# Minibinder mutations against a cupin type-2 domain-containing protein from Pseudoxanthomonas dokdonensis

Target sequence: MPALAVQKMECAAGQEGDGGWQHPTKAVGEHPAVILGEVDLGQESIQQPGYFLRMRTVTVEPGGVIPYHSHGKRPGIFFMKHGQIKIYVDGCKMPLVLNEGDSVVEDHRIKHFARNETDDVAILLVADIHQ

Starting binder: QRIEVPDSVYDAVEEVLEKEPEFSFSDDYIAEIRRLKKEKASLEEVSRYLRHVKSQAESYEDEYKDLVKEINKQVEIVKELIEKEKALQ

Co-folded model of the target and the binder:
Amino acid sequence: MPALAVQKMECAAGQEGDGGWQHPTKAVGEHPAVILGEVDLGQESIQQPGYFLRMRTVTVEPGGVIPYHSHGKRPGIFFMKHGQIKIYVDGCKMPLVLNEGDSVVEDHRIKHFARNETDDVAILLVADIHQ
Amino acid sequence: QRIEVPDSVYDAVEEVLEKEPEFSFSDDYIAEIRRLKKEKASLEEVSRYLRHVKSQAESYEDEYKDLVKEINKQVEIVKELIEKEKALQ
């Protein structure tokens, strides 16, 4: 059985630097997210009014693009349910490659974009906190 | 007793999305708000939709500042209606 891997959105050792990539500004082949659930954190023991924990699916067609964005207001974790995605993170020379079963942490310091450079659909399960 | 989402909320959201066709998924969000209106969706469902649109637009930093501003106004309106609805129970 394949082992689950958890990754931080960090460069591989020695790969810190400018990748020189142009930042896409429009989604290509990305489906609108499907919201699977939500928790009102103002009603929970941590008492954070105005904050919500949500889970959603994000689907990216072959050749698709998730445009350049940040997680300053929605820190979270995503899990690769199916396929592969490449994450192009500011401050890294090479993209991170995430395969089925991988998960990654996205926090306030991350700005990135993603591409599905395969012939299969990519499906991400994303959990984040937002206002 | 239940409070319905005002037509002015639906109209304001559709209008601002129509002005931002470059925003990712704008046409899909327009279709979704129209569906929510037709189905007379609950205050909670519309609140969840509005917060989702806001969070996606905010991830693009200041690119969609006017969209975020208008959506946030509608978020606050619906929040107040949710509070009023709870008070009626």

All structures and binding outcomes here are computer predictions, not measurements.

## Trial 1: glutamate 58 to lysine

Binder Glu58, in helix 3, rested against target Lys73. The mutation left the predicted hold looser than the starting design's. Lys58 still reached Lys73, but pairing two positive charges was probably unfavorable.

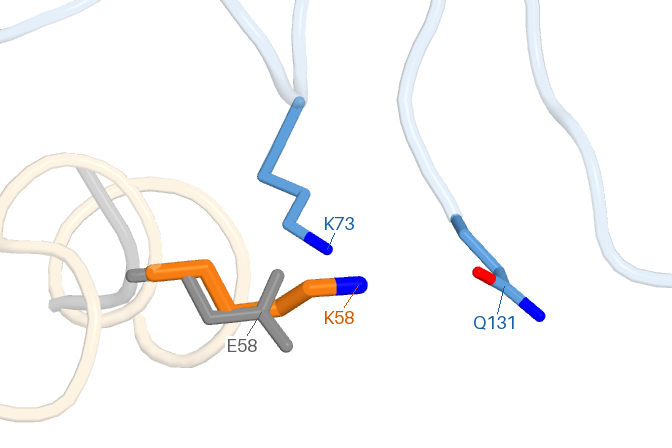
Glutamate 58 to lysine near Lys73 and Gln131, with the old side chain gray, the new one orange and target residues blue. These views use one predicted model apiece and draw its polar contacts as dashes; some don't hold up in repeat predictions, and the text doesn't count them.

## Trial 2: asparagine 72 to glutamine

Binder Asn72, in helix 4, had no persistent target contact. With glutamine there, the binder was predicted to bind better and became the incumbent. Gln72 made no lasting contact either, so the contacts don't explain the gain.

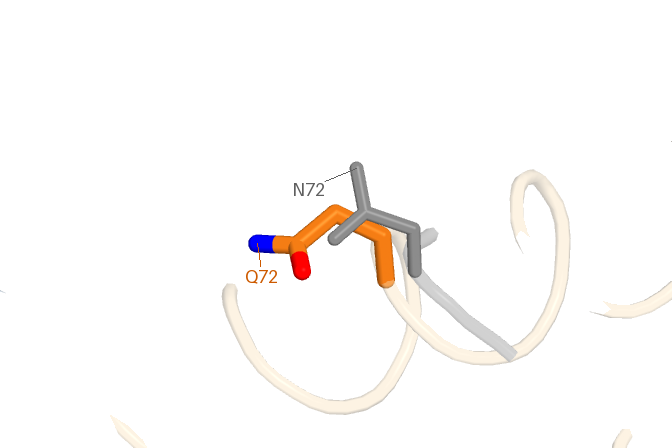
Asparagine 72 to glutamine, with no target residue close enough to draw.

## Trial 3: arginine 51 to leucine

Binder Arg51, in helix 3, formed a salt bridge with target Glu38 and leaned on Phe52. The variant's modelled grip loosened. Leucine kept the Phe52 contact but could not pair with Glu38, the likely cost. Binder Arg48 also lost touch with Glu38.

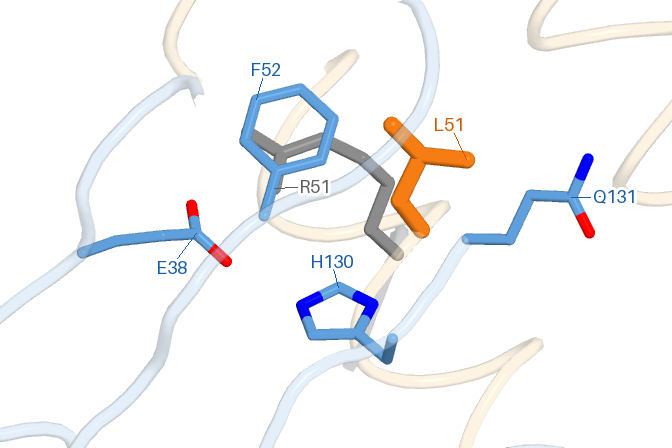
Arginine 51 to leucine beside target Glu38, Phe52, His130 and Gln131.

## Trial 4: phenylalanine 25 to asparagine, glutamate 61 to leucine

Both sat in binder loops. Phe25 lay against target Ala27, Glu30, His31 and Pro32, while Glu61 hydrogen-bonded to Ser70 and salt-bridged to Lys111. Honestly, this mutant looked like a large step backward in the prediction. It could not be placed reliably, and this trial alone couldn't divide the blame.

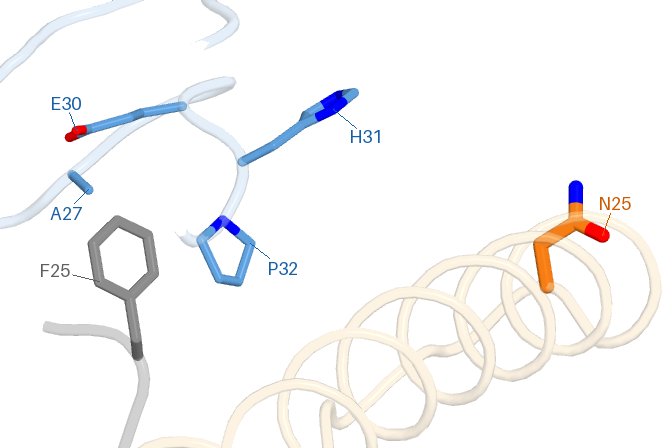
Phenylalanine 25 to asparagine, laid onto the earlier design's pose, near target Ala27, Glu30, His31 and Pro32.

## Trial 5: glutamate 61 to alanine

Here binder Glu61, the partner of target Ser70 and Lys111, changed alone. In predicted binding, this fell behind the incumbent. Alanine held no steady contact, presumably being too short to reach those partners, though binder Tyr60 picked up target Tyr68.

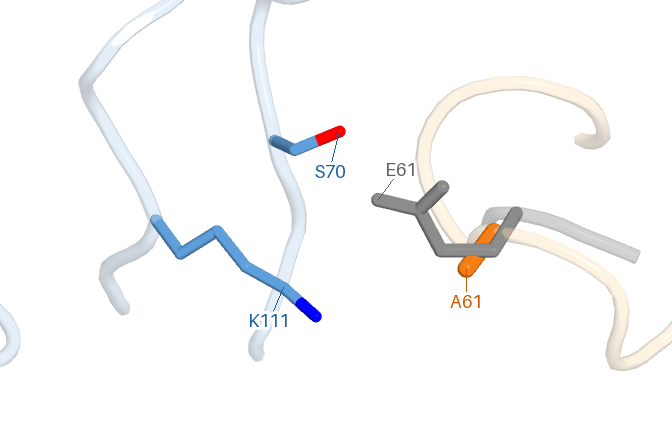
Glutamate 61 to alanine beside target Ser70 and Lys111.

## Trial 6: aspartate 28 to asparagine, glutamate 58 to tryptophan

Binder Asp28, in helix 2, touched target Pro32, and Glu58 touched Lys73. The pair left the computed hold looser. Both contacts survived, and Trp58 added target Gln131. Losing the negative charge near Lys73 would fit trial 1, but Asn28 may have contributed.

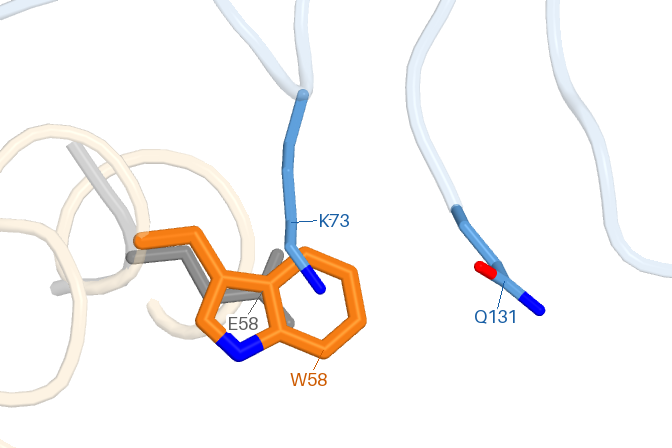
Glutamate 58 to tryptophan beside target Lys73 and Gln131.

## Trial 7: glutamate 22 to leucine, serine 55 to glutamate, glutamine 56 to aspartate

Binder Glu22, in a loop, grazed target Lys26. In helix 3, Ser55 hydrogen-bonded to target Arg54 and touched His130, while Gln56 brushed Arg56 and Arg74. This variant was predicted to bind far worse, and its position became uncertain. Adding acids near target arginines sounds attractive, but crowding at position 55 or losing Glu22 may have outweighed any benefit.

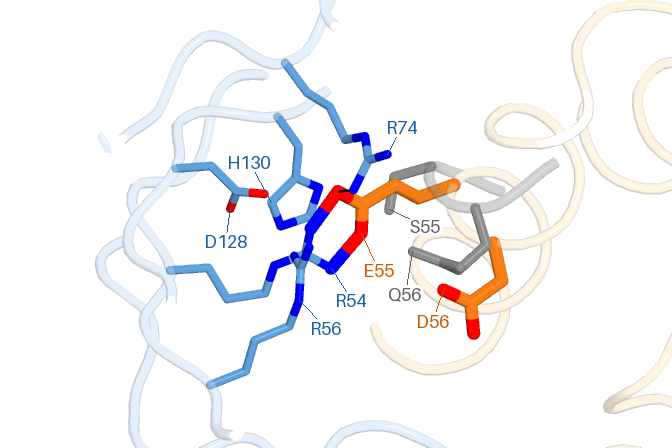
Serine 55 to glutamate and glutamine 56 to aspartate among target Arg54, Arg56, Arg74, Asp128 and His130.

## Trial 8: phenylalanine 25 to asparagine

Binder Phe25, which covered the target loop at Ala27 and Glu30 to Pro32, now changed alone. The predicted grip loosened sharply, with no dependable placement. A small polar amide probably cannot replace the ring's broad surface, and this mutation was enough to account for trial 4.

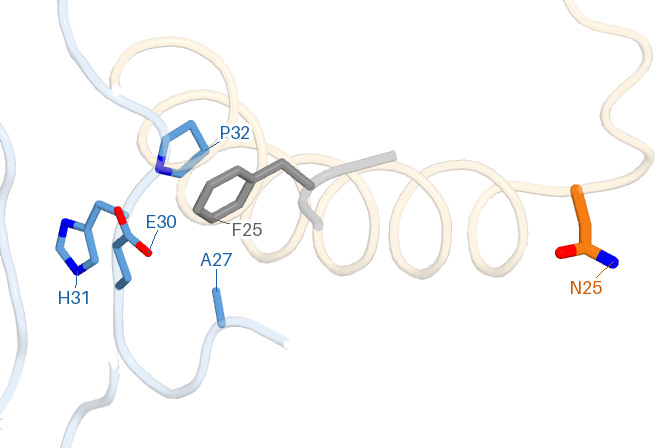
Phenylalanine 25 to asparagine on the earlier design's pose, with target Ala27, Glu30, His31 and Pro32.

## Trial 9: glutamate 61 to histidine

Binder Glu61 bonded to target Ser70 and Lys111. The histidine mutant looked like a wash computationally and was not kept. His61 touched both partners without those bonds, and binder Ser59 lost a backbone hydrogen bond to Ser70. Given the alanine result, reach may matter more here than charge.

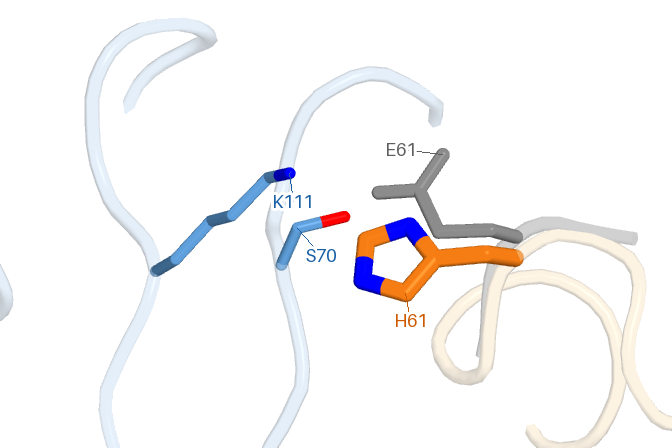
Glutamate 61 to histidine beside target Ser70 and Lys111.

## Trial 10: glutamate 15 to lysine, glutamate 44 to lysine, tyrosine 60 to methionine

Binder Glu15 (helix 1) and Glu44 (helix 3) had no stable target contacts, while Tyr60 (helix 3) lay against target Pro67 and His69. In predicted binding, the trio improved on the incumbent and replaced it.

Neither lysine settled against the target, and Met60 kept only Pro67. Binder Arg51 gained a hydrogen bond to target His130 and contact with Gln131, while His52 lost its bond to target Arg54 and Ser55 left His130. Glu44 had been near target Glu38 in the starting design, so relieved repulsion is possible, but no mutation was isolated.

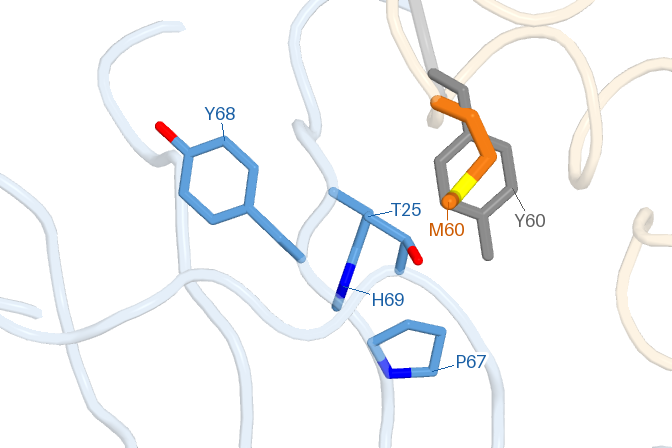
Tyrosine 60 to methionine near target Thr25, Pro67, Tyr68 and His69.

## Trial 11: glutamate 22 to phenylalanine, arginine 51 to methionine

Binder Glu22 salt-bridged to target Lys26, and Arg51 engaged Glu38, Phe52, His130 and Gln131. The mutations left the predicted hold far looser, with no trustworthy binding arrangement. Neither replacement can form a salt bridge, a likely reason that fits trial 3.

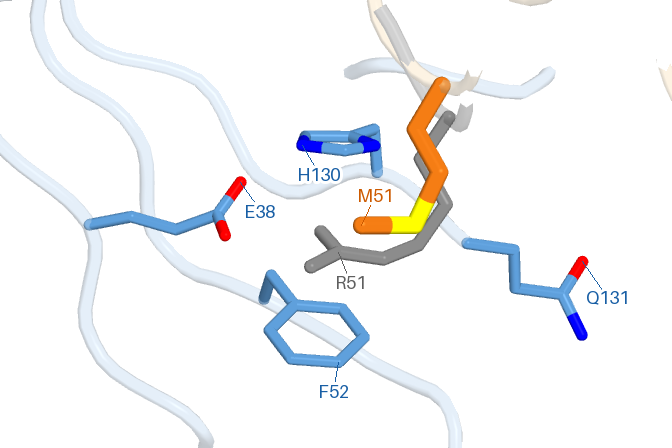
Arginine 51 to methionine among target Glu38, Phe52, His130 and Gln131.

## Trial 12: phenylalanine 25 to tyrosine, glutamine 56 to methionine, glutamate 61 to leucine

Binder Phe25 covered its target loop, Gln56 skimmed target Arg56 and Arg74, and Glu61 paired with Lys111. The variant was expected to bind worse.

Tyr25 hydrogen-bonded to target Glu30 and reached Pro67, but left His31 and Pro32. Met56 stayed peripheral, and Leu61 traded Lys111 for Tyr68. The shifted ring or the lost Lys111 contact could be responsible.

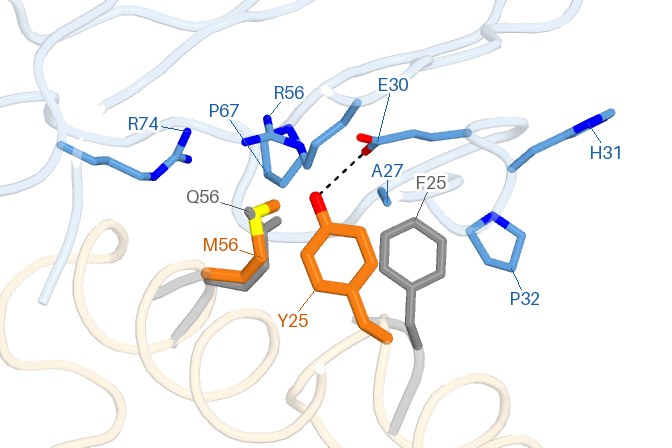
Phenylalanine 25 to tyrosine and glutamine 56 to methionine, with target Ala27, Glu30, His31, Pro32, Arg56, Pro67 and Arg74.

## Trial 13: arginine 48 to glutamate, lysine 54 to phenylalanine, glutamate 61 to tryptophan

In binder helix 3, Arg48 touched target Glu38 and Lys54 hydrogen-bonded to the backbone of Gln131. Glu61 paired with target Lys111. The modelled grip loosened greatly, leaving the placement unresolved. Glu48 might repel Glu38, and neither aromatic could reproduce its predecessor's bond, so several causes are plausible.

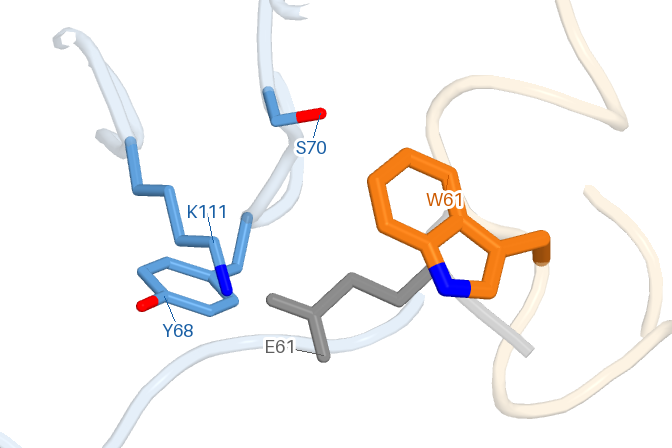
Glutamate 61 to tryptophan near target Tyr68, Ser70 and Lys111.

## Trial 14: lysine 79 to arginine

Binder Lys79, in helix 4, only grazed target Gly50. The mutant looked about even with the incumbent in the prediction and was not adopted. Arg79 kept the same charge and faint contact, probably explaining the tie, although binder Met60 lost target Pro67.

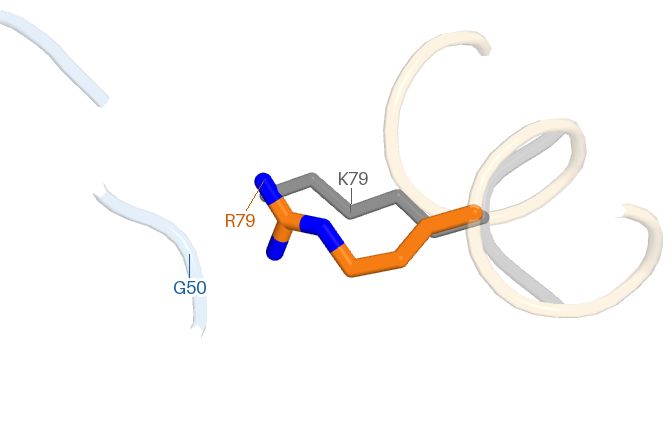
Lysine 79 to arginine near target Gly50.

## Trial 15: glutamate 22 to aspartate, serine 59 to tyrosine

Binder Glu22 paired with target Lys26. Ser59, in helix 3, hydrogen-bonded to target Arg74 and, backbone to backbone, to Ser70. In predicted binding, this was a large step backward.

Asp22 kept its salt bridge. Tyr59 bonded to target Arg56 and touched His69 and Arg74, but lost serine's hydrogen bonds, and binder Glu58 left Lys73. Tyrosine's bulk is the likelier culprit, though it wasn't tested alone.

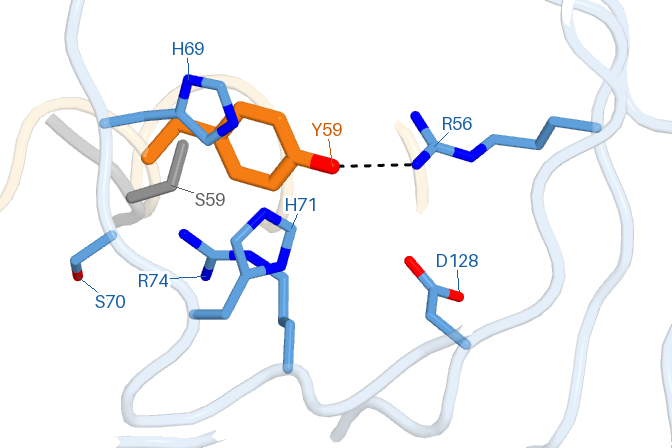
Serine 59 to tyrosine among target Arg56, His69, Ser70, His71, Arg74 and Asp128.

## Trial 16: valine 53 to isoleucine, methionine 60 to tyrosine

In binder helix 3, Val53 made no sustained target contact and Met60 touched target Pro67. Together, the mutations tightened the predicted hold, giving a new incumbent.

The restored Tyr60 regained target His69, and binder Gln56 gained a hydrogen bond to target Arg56. The ring may cover this loop better, but Ile53, still without lasting target contact, could have helped by firming up the binder.

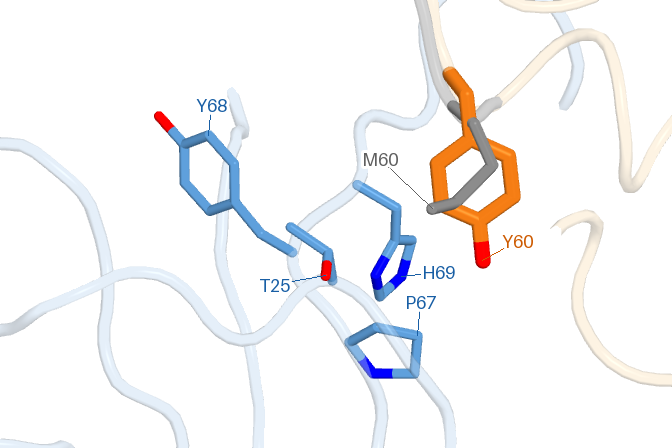
Methionine 60 to tyrosine near target Thr25, Pro67, Tyr68 and His69.

## Trial 17: arginine 51 to glutamine, tyrosine 60 to tryptophan, glutamate 61 to leucine

Binder Arg51 engaged target Glu38, Phe52, His130 and Gln131. Tyr60 touched Pro67 and His69, and Glu61 bonded to Ser70 and Lys111. The variant was predicted to bind far worse and could not be positioned convincingly. Losing Arg51's charge fits the earlier setbacks, though the other mutations may share the blame.

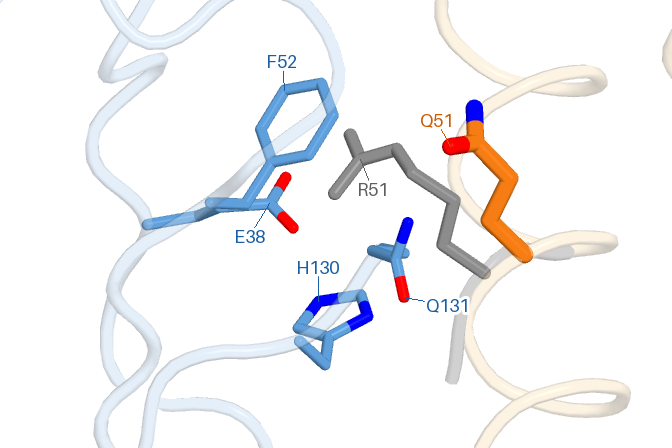
Arginine 51 to glutamine among target Glu38, Phe52, His130 and Gln131.

## The final design

The best design came from trial 16: QRIEVPDSVYDAVEKVLEKEPEFSFSDDYIAEIRRLKKEKASLKEVSRYLRHIKSQAESYEDEYKDLVKEIQKQVEIVKELIEKEKALQ

It carried glutamate 15 to lysine, glutamate 44 to lysine, valine 53 to isoleucine and asparagine 72 to glutamine. It was predicted to bind far better than the start, with a confidently modelled interface, although none of these residues steadily touched the target.

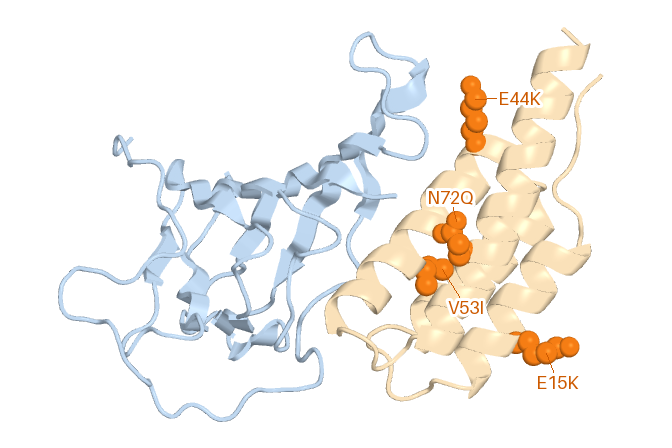
The final complex, with the target pale blue, the binder pale orange and side chains that differ from the start as orange spheres.

## What this target wants

The predictions favored keeping binder Phe25 against the target's Ala27 to Pro32 loop and Arg51 paired with target Glu38. They also favored Glu58 beside target Lys73, and a polar side chain at binder position 61, glutamate or histidine, long enough to reach Ser70 and Lys111.

On the less direct evidence of combined mutations, they favored an acid at binder position 22 for target Lys26, Arg48 and Lys54 near target Glu38 and Gln131, small serines at 55 and 59, and Tyr60 against target Pro67 and His69.

They disfavored asparagine at 25, uncharged replacements at 51, lysine at 58, alanine at 61 and probably bulk at 59. With those contacts preserved, positions away from the interface were worth exploring.